# Side-chain replacements in a nanobody directed at ribosomal protein uS7

A tryptophan ends the chain of uS7, a small ribosomal subunit protein from Buchnera aphidicola subsp. Baizongia pistaciae. Just before it, a phenylalanine and a tyrosine lie in a helical stretch, giving this end of the target an aromatic character.

Target sequence: MPRRRGIGHRKILSDPKFSSEMVAKLINIIMVDGKKSIAEEIVYQALTMLAKKIGKPELEVLELALENVRPTVEVKSRRVGGSTYQVPIEVRPVRRHALAMRWIVHSARKRIDKSMIIRLSNELSDAIENKGSAVKKREDVHRMAEANKAFAHYRW

Starting nanobody (VHH): QVQLVESGGGSVQAGGSLRLSCVASGDISRIKIVGWFRQAPGKEREGVAALHVRSGKTYYADSVKGRFTVSLDNAKNTVYLQMNSLKPEDTALYYCAALVIIGRYEDYPVYAAYWGQGTQVTVSA

Modelled complex:
Amino acid sequence: MPRRRGIGHRKILSDPKFSSEMVAKLINIIMVDGKKSIAEEIVYQALTMLAKKIGKPELEVLELALENVRPTVEVKSRRVGGSTYQVPIEVRPVRRHALAMRWIVHSARKRIDKSMIIRLSNELSDAIENKGSAVKKREDVHRMAEANKAFAHYRW
Amino acid sequence: QVQLVESGGGSVQAGGSLRLSCVASGDISRIKIVGWFRQAPGKEREGVAALHVRSGKTYYADSVKGRFTVSLDNAKNTVYLQMNSLKPEDTALYYCAALVIIGRYEDYPVYAAYWGQGTQVTVSA
Repeated sequence: MPRRRGIGHRKILSDPKFSSEMVAKLINIIMVDGKKSIAEEIVYQALTMLAKKIGKPELEVLELALENVRPTVEVKSRRVGGSTYQVPIEVRPVRRHALAMRWIVHSARKRIDKSMIIRLSNELSDAIENKGSAVKKREDVHRMAEANKAFAHYRW
Repeated sequence: QVQLVESGGGSVQAGGSLRLSCVASGDISRIKIVGWFRQAPGKEREGVAALHVRSGKTYYADSVKGRFTVSLDNAKNTVYLQMNSLKPEDTALYYCAALVIIGRYEDYPVYAAYWGQGTQVTVSA
């Protein structure tokens, strides 16, 4: 039963459906134990399900969801004089996409729906409507950055 | 998880007084500082006054010292800004904001800011 492994399956199925770098990244983030074909199935079916629901192509619905999850700022811990501070920093564009996808996948995994296909589709659907746990994560990160900007002078 | 609602804004002549209220609800036990901020048209938002909830310590911008007083009514979960001797340059949209402890990272607190919607104060000459 070796068919999809080794050199013969070194032809890792290129993303035959979308030929998309974003979809490939999402597949890699979802992939567990090197099981790429399972991750591909989850992503493809979730995007198809979402696209039917929204009435738009799969790549477009993915971008709509990610737009609402991508952060522009985050905080980093810095050590200065024995104290640790949280400092707001601007997020690089490449990292914005990566963070958004990680937050979507992490949030989807926590959902109580029966399959990962449904969990991912529902989380992306919520993100398009600017709700769900991934959007909330972005909002929390932005609030932390704002707190460190607005209250720095008063923080004692 | 914290909601802030301001009220008490309005129009008043120079020399007059207004009292702004900020009612806090939600997870209010985690609020560390409540501050009043204002933004005039074409200007950046600036801090006006702040109150450290636990200690009661207060802070004021130089432009409002002696004229404005911030206070807390714990029974009503309300922070007030008493504004006396108002000047036209005090005209702005006034915001209440709370610095909230939302968790810990390696034994130090992590903070978030929550903002109200703002209440307009207009002082005519």

Every structure and binding verdict here came from computation, not experiment. Residues are numbered sequentially along each chain, not by an antibody scheme.

In the starting model, nanobody Ile33, Phe37, Ala50, Tyr59, Ala97 and Leu99 gathered around target Phe151 and Tyr154. The long CDR3 loop also lay against target Arg143, Met144 and Ala147. A script chose the replacements, and each mutant was built on and compared with the reference, the best design up to that point.

## Y59L

Y59L was predicted to impair binding. Tyr59, in CDR2, had rested against target Tyr154, whereas the leucine mutant could not be placed reliably. Leucine lacks both the flat ring and the hydroxyl, either of which may have mattered beside another tyrosine.

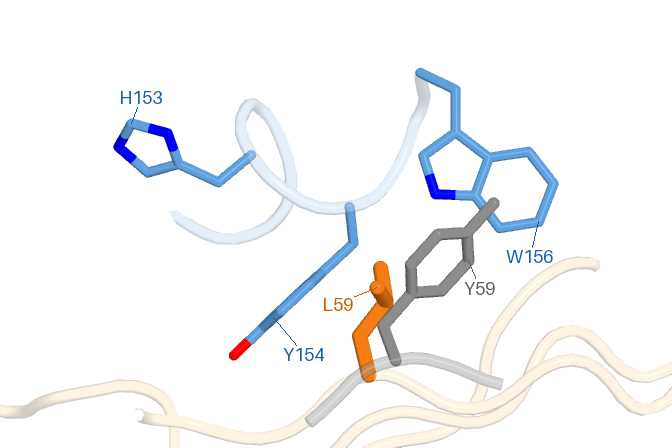
Y59L near target His153, Tyr154 and Trp156, with the old side chain gray, the new one orange and target residues blue. In every panel, a dashed line is a polar contact in that particular model; the text counts only contacts that most of the models share.

## A98F + Y111L

This mutant was predicted to bind more weakly. Both CDR3 residues had been peripheral, Ala98 grazing target Phe151 and Tyr111 brushing target Met144 and Ala147. With no dependable model of the mutant, the loss could not be assigned to either replacement.

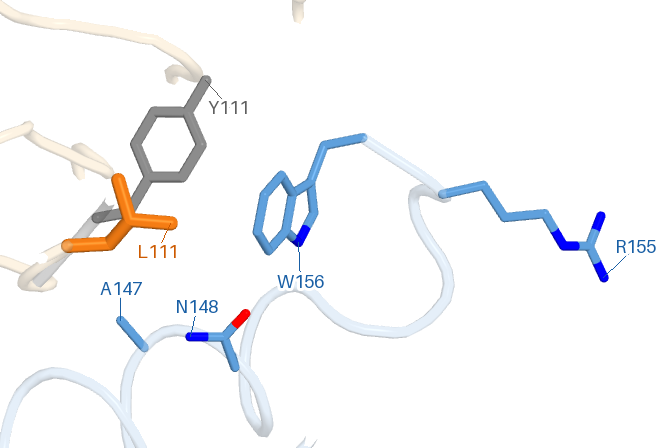
Y111L beside target Ala147, Asn148, Arg155 and Trp156.

## A98I + A113Q

Weaker binding was predicted for A98I + A113Q. Nanobody Ala113 had made a backbone hydrogen bond with target Arg143 and touched target Glu146, Ala147 and Phe151. The mutant's placement was uncertain. A long, polar glutamine may have fitted poorly there, although enlarging Ala98 could equally have been responsible.

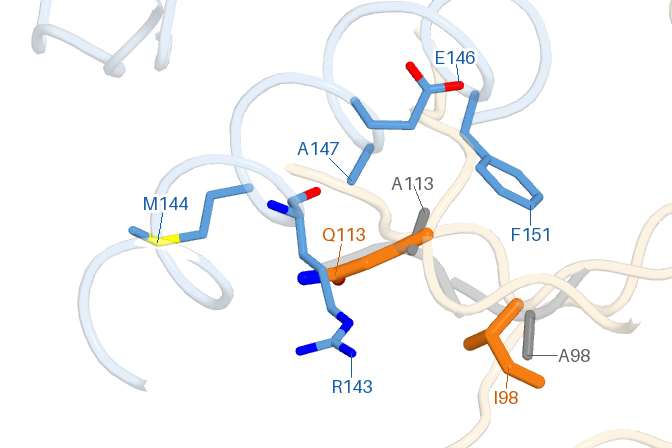
A98I + A113Q, laid onto the reference pose, with target Arg143, Met144, Glu146, Ala147 and Phe151.

## Y105F + Y114F

Y105F + Y114F left predicted binding essentially unchanged. In CDR3, Tyr105 had only skimmed target Ser77, and Tyr114 had leaned on target Arg143. Both rings were retained, so their hydroxyls appeared dispensable, though the mutant's geometry remained unresolved.

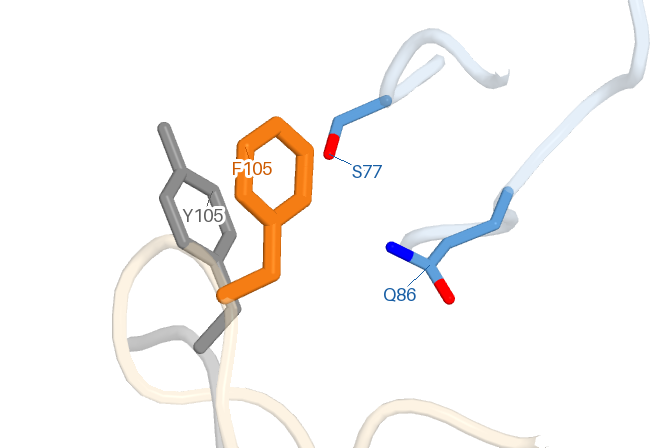
Y105F, laid onto the reference pose, near target Ser77 and Gln86.

## L99N

The L99N mutant was predicted to bind more weakly. Leu99 of CDR3 had covered target Ala147 and Phe151. No trustworthy complex emerged with asparagine, whose amide would probably gain little by leaving water for this nonpolar surface.

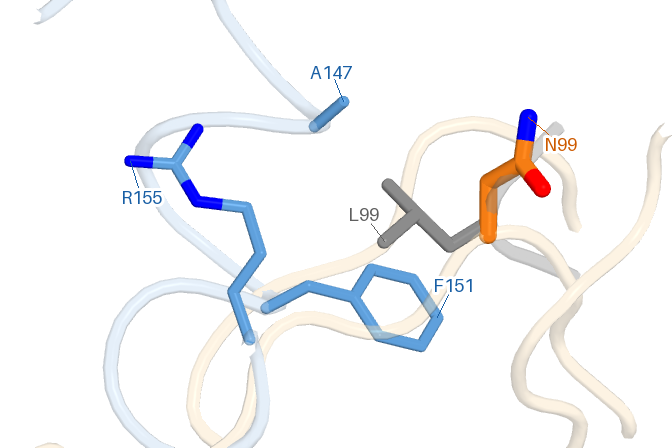
L99N, laid onto the reference pose, with target Ala147, Phe151 and Arg155.

## Y111P + A113V

Y111P + A113V was predicted to improve binding and became the reference. Where nanobody Tyr111 had made glancing contact, proline settled against target Met144, Ala147 and Trp156. Val113 kept the contacts with target Ala147 and Phe151, but gave up target Glu146 and the backbone hydrogen bond to Arg143.

Contacts shifted elsewhere in CDR3 too. Ile101 reached target Trp156, Tyr105 met target Lys137 and Val110 met target Asp140. Meanwhile Leu99 left target Ala147, Ile102 left target Met144 and Tyr108 left target Thr84. Two compact nonpolar residues plausibly seated the loop better along the helix, but their separate contributions were unknown.

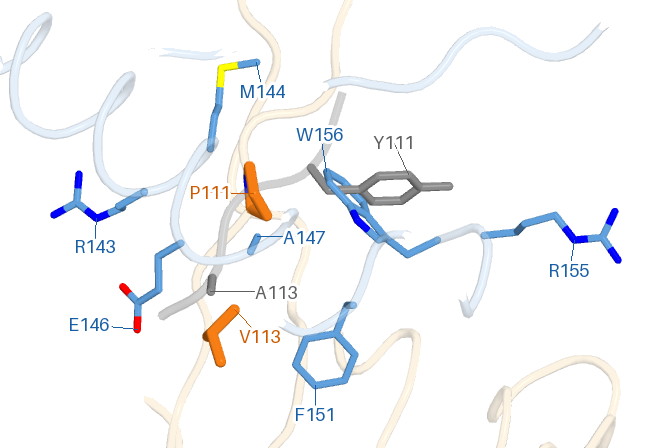
Y111P + A113V among target Arg143, Met144, Glu146, Ala147, Phe151, Arg155 and Trp156.

## Y108T + P111W

This pair was predicted to impair binding. Nanobody Tyr108 now lay on target Met144, which Pro111 also touched. The mutant gave no reliable structure. Threonine shortened one side chain while tryptophan greatly enlarged the other, and either could have disturbed the fit.

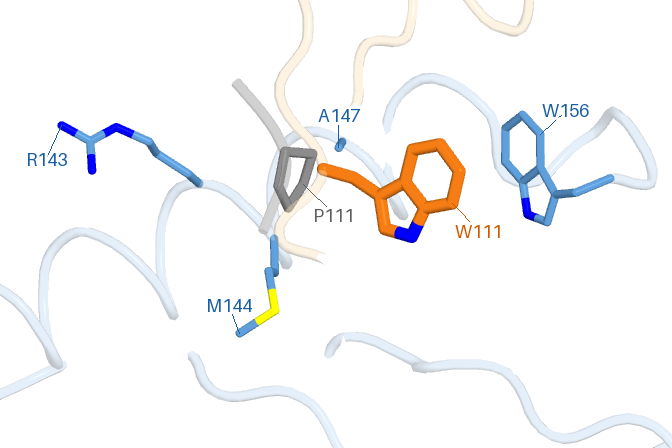
P111W beside target Arg143, Met144, Ala147 and Trp156.

## Y108I + P111V

Y108I + P111V was predicted to bind far more weakly. The same contacts around target Met144 were at stake, and again no placement was convincing. Valine is close to proline in size, so crowding at nanobody position 111 seemed an unlikely common explanation. Both mutants had lost proline's backbone restraint and the aromatic ring at position 108.

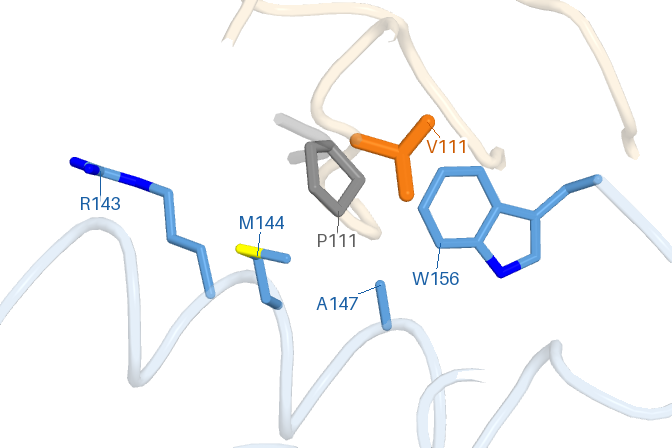
P111V, laid onto the reference pose, with target Arg143, Met144, Ala147 and Trp156.

## L99F

Binding was predicted to weaken with L99F. Nanobody Leu99 by now touched target Phe151 and Trp156, and the phenylalanine mutant could not be positioned with confidence. Taken with the asparagine result, this suggested that the site needed leucine's shape as well as its nonpolar character.

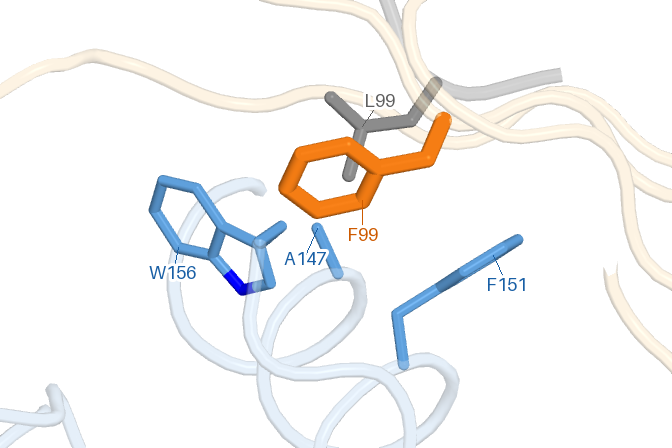
L99F near target Ala147, Phe151 and Trp156.

## Y108W

Y108W made no appreciable difference to predicted binding, and Tyr108 was kept. The nanobody's new tryptophan preserved the contact with target Met144 and extended to target Gln86. A larger ring was apparently tolerated, but extra contact brought no clear benefit.

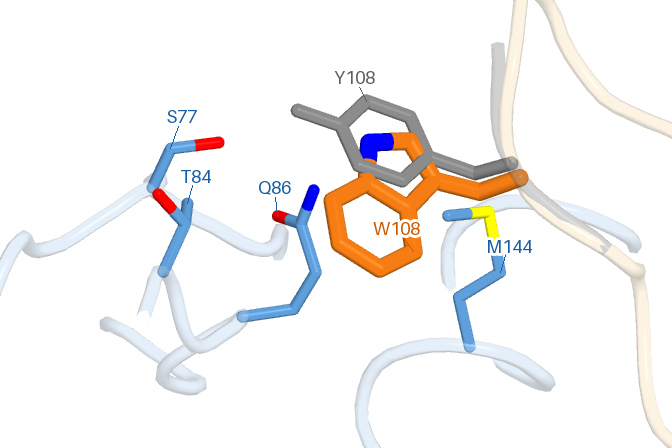
Y108W with target Ser77, Thr84, Gln86 and Met144.

## I33V + Y105R

This mutant was predicted to bind more tightly, and it became the reference. In CDR1, Val33 touched target Phe151, Tyr154 and Trp156, just as isoleucine had. In CDR3, Tyr105 had lain against and hydrogen-bonded to target Lys137. Arginine instead rested on target Asp140 and formed a salt bridge with it, despite approaching the like charge of target Lys136. The ion pair was an attractive explanation, although neither replacement was tested alone.

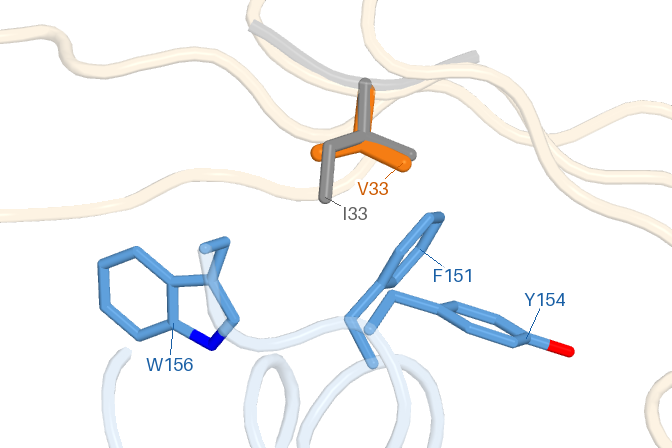
I33V against target Phe151, Tyr154 and Trp156.

## K32E + Y108E

A large loss of binding was predicted for K32E + Y108E. Lys32 of CDR1 had lain against target Trp156 and hydrogen-bonded to its backbone, whereas glutamate held no lasting contact. Nanobody Tyr108 had been hydrogen-bonded to target Lys137, but Glu108 touched target Thr84 instead.

Nanobody Val113 picked up target Glu146, while Phe37 parted from target Tyr154 and Arg105 no longer rested on target Asp140. The added negative charges may have been unwelcome near Asp140 and the target's terminal carboxylate.

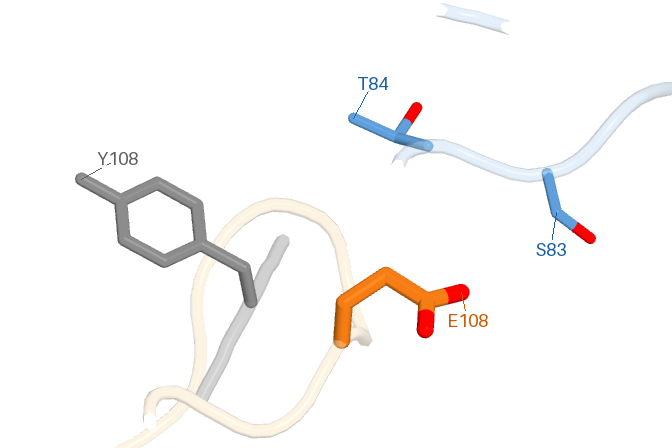
Y108E near target Ser83 and Thr84, with the old nanobody laid onto the new pose.

## E106D

Predicted binding stayed about level with E106D, so the reference stood. Glu106 of CDR3 had formed a salt bridge with target Lys110, and the shorter aspartate found no steady partner. That bridge seemed to contribute little, as is common for ion pairs exposed to water.

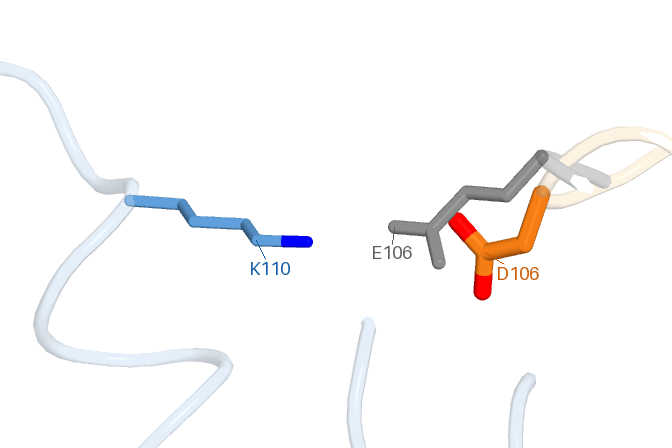
E106D and target Lys110.

## P109M

P109M was predicted to bind far more tightly and was adopted as the reference. Its own contacts did not explain the gain: Pro109 of CDR3 had touched target Trp156, while methionine merely grazed target Met144. However, nanobody Tyr108 now lay against target Asp140 and hydrogen-bonded to it. Nanobody Arg105 stopped resting on that aspartate but kept its salt bridge. Removing the proline may have freed the loop to position its neighbors better.

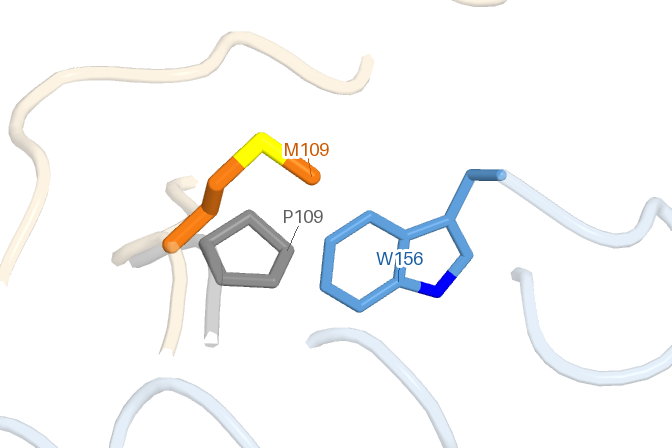
P109M with target Trp156.

## I101A + R105K

I101A + R105K was predicted to impair binding severely. Nanobody Ile101 had covered part of target Trp156, while alanine made no persistent contact, and nanobody Lys32 also lost its hold on that tryptophan. Lys105 preserved the salt bridge to target Asp140 but not arginine's contact with target Lys136. Uncovering Trp156 was a plausible cause, though the lysine could have shared responsibility.

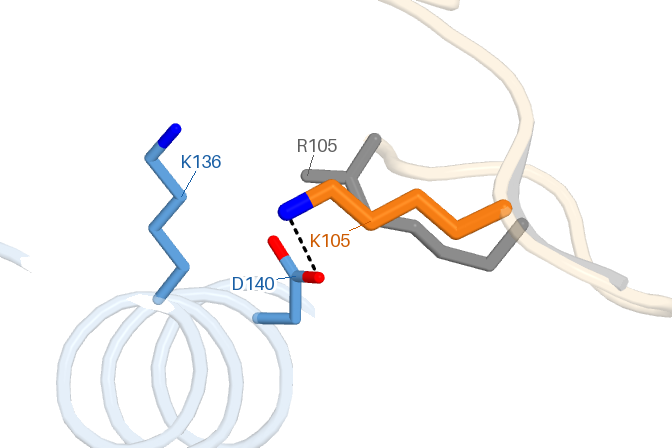
R105K near target Lys136 and Asp140.

## Y59M + L99R

Much weaker binding was predicted for Y59M + L99R, which yielded no credible arrangement of the complex. Nanobody Tyr59 had touched target Tyr154 and hydrogen-bonded to its backbone, a bond that methionine could not reproduce. Arginine put a charge where Leu99 had met target Phe151 and Trp156. Either replacement could have been costly, in keeping with the single mutants at both positions.

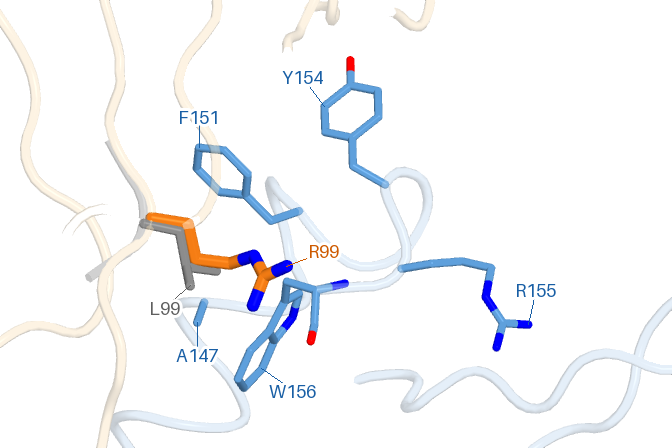
L99R, laid onto the reference pose, with target Ala147, Phe151, Tyr154, Arg155 and Trp156.

## R105T

R105T alone was predicted to bind far more weakly. Nanobody Arg105 had lain along target Lys136 and paired with target Asp140, whereas the short, neutral threonine kept no stable contact. In this reference the arginine clearly mattered, presumably for both its reach and its charge.

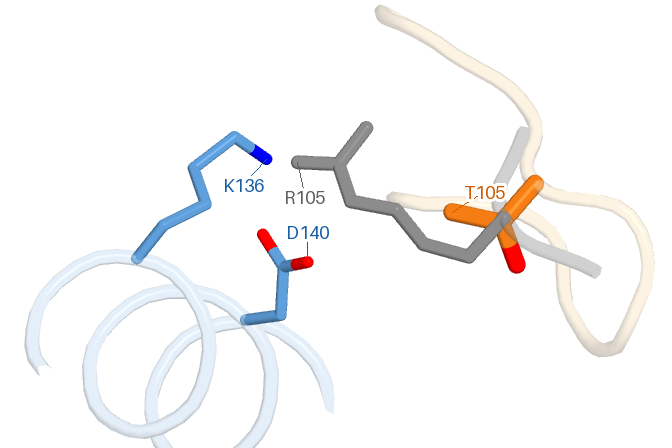
R105T near target Lys136 and Asp140.

## The resulting design

The best design carried I33V + Y105R + P109M + Y111P + A113V. It was predicted to bind far more tightly than the starting nanobody, and its interface was modelled with confidence.

Final nanobody: QVQLVESGGGSVQAGGSLRLSCVASGDISRIKVVGWFRQAPGKEREGVAALHVRSGKTYYADSVKGRFTVSLDNAKNTVYLQMNSLKPEDTALYYCAALVIIGRREDYMVPAVYWGQGTQVTVSA

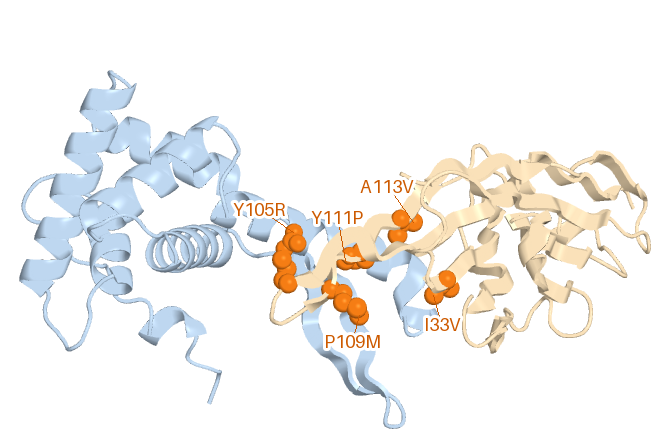
The whole complex, with the target pale blue, the nanobody pale orange and side chains that differ from the start as orange spheres.

## What uS7 wants from a binder

The predictions favored close, largely nonpolar coverage of target Phe151, Tyr154 and Trp156. Nanobody Val33, Phe37, Ala50, Ala97, Leu99 and Ile101 supplied it, with leucine preferred at position 99 over polar and aromatic alternatives. Tyrosine was favored at position 59, where it joined nanobody His52 in hydrogen-bonding to the backbone of target Tyr154. Nanobody Lys32 did the same for target Trp156.

Along target Met144, Ala147 and Phe151, the models favored the compact pair Pro111 and Val113, with methionine preferred to proline at nanobody position 109. Target Asp140 was best served by arginine at position 105, supported by a hydrogen bond from Tyr108. The salt bridge from nanobody position 106 appeared optional.

The predictions argued against polar or bulkier residues at nanobody position 99, loss of Tyr59 and a short, neutral residue at 105. On the weaker evidence of paired replacements, they also discouraged enlarging Ala98, trimming Ile101, replacing Pro111, removing the ring at 108 and placing acidic side chains at 32 and 108.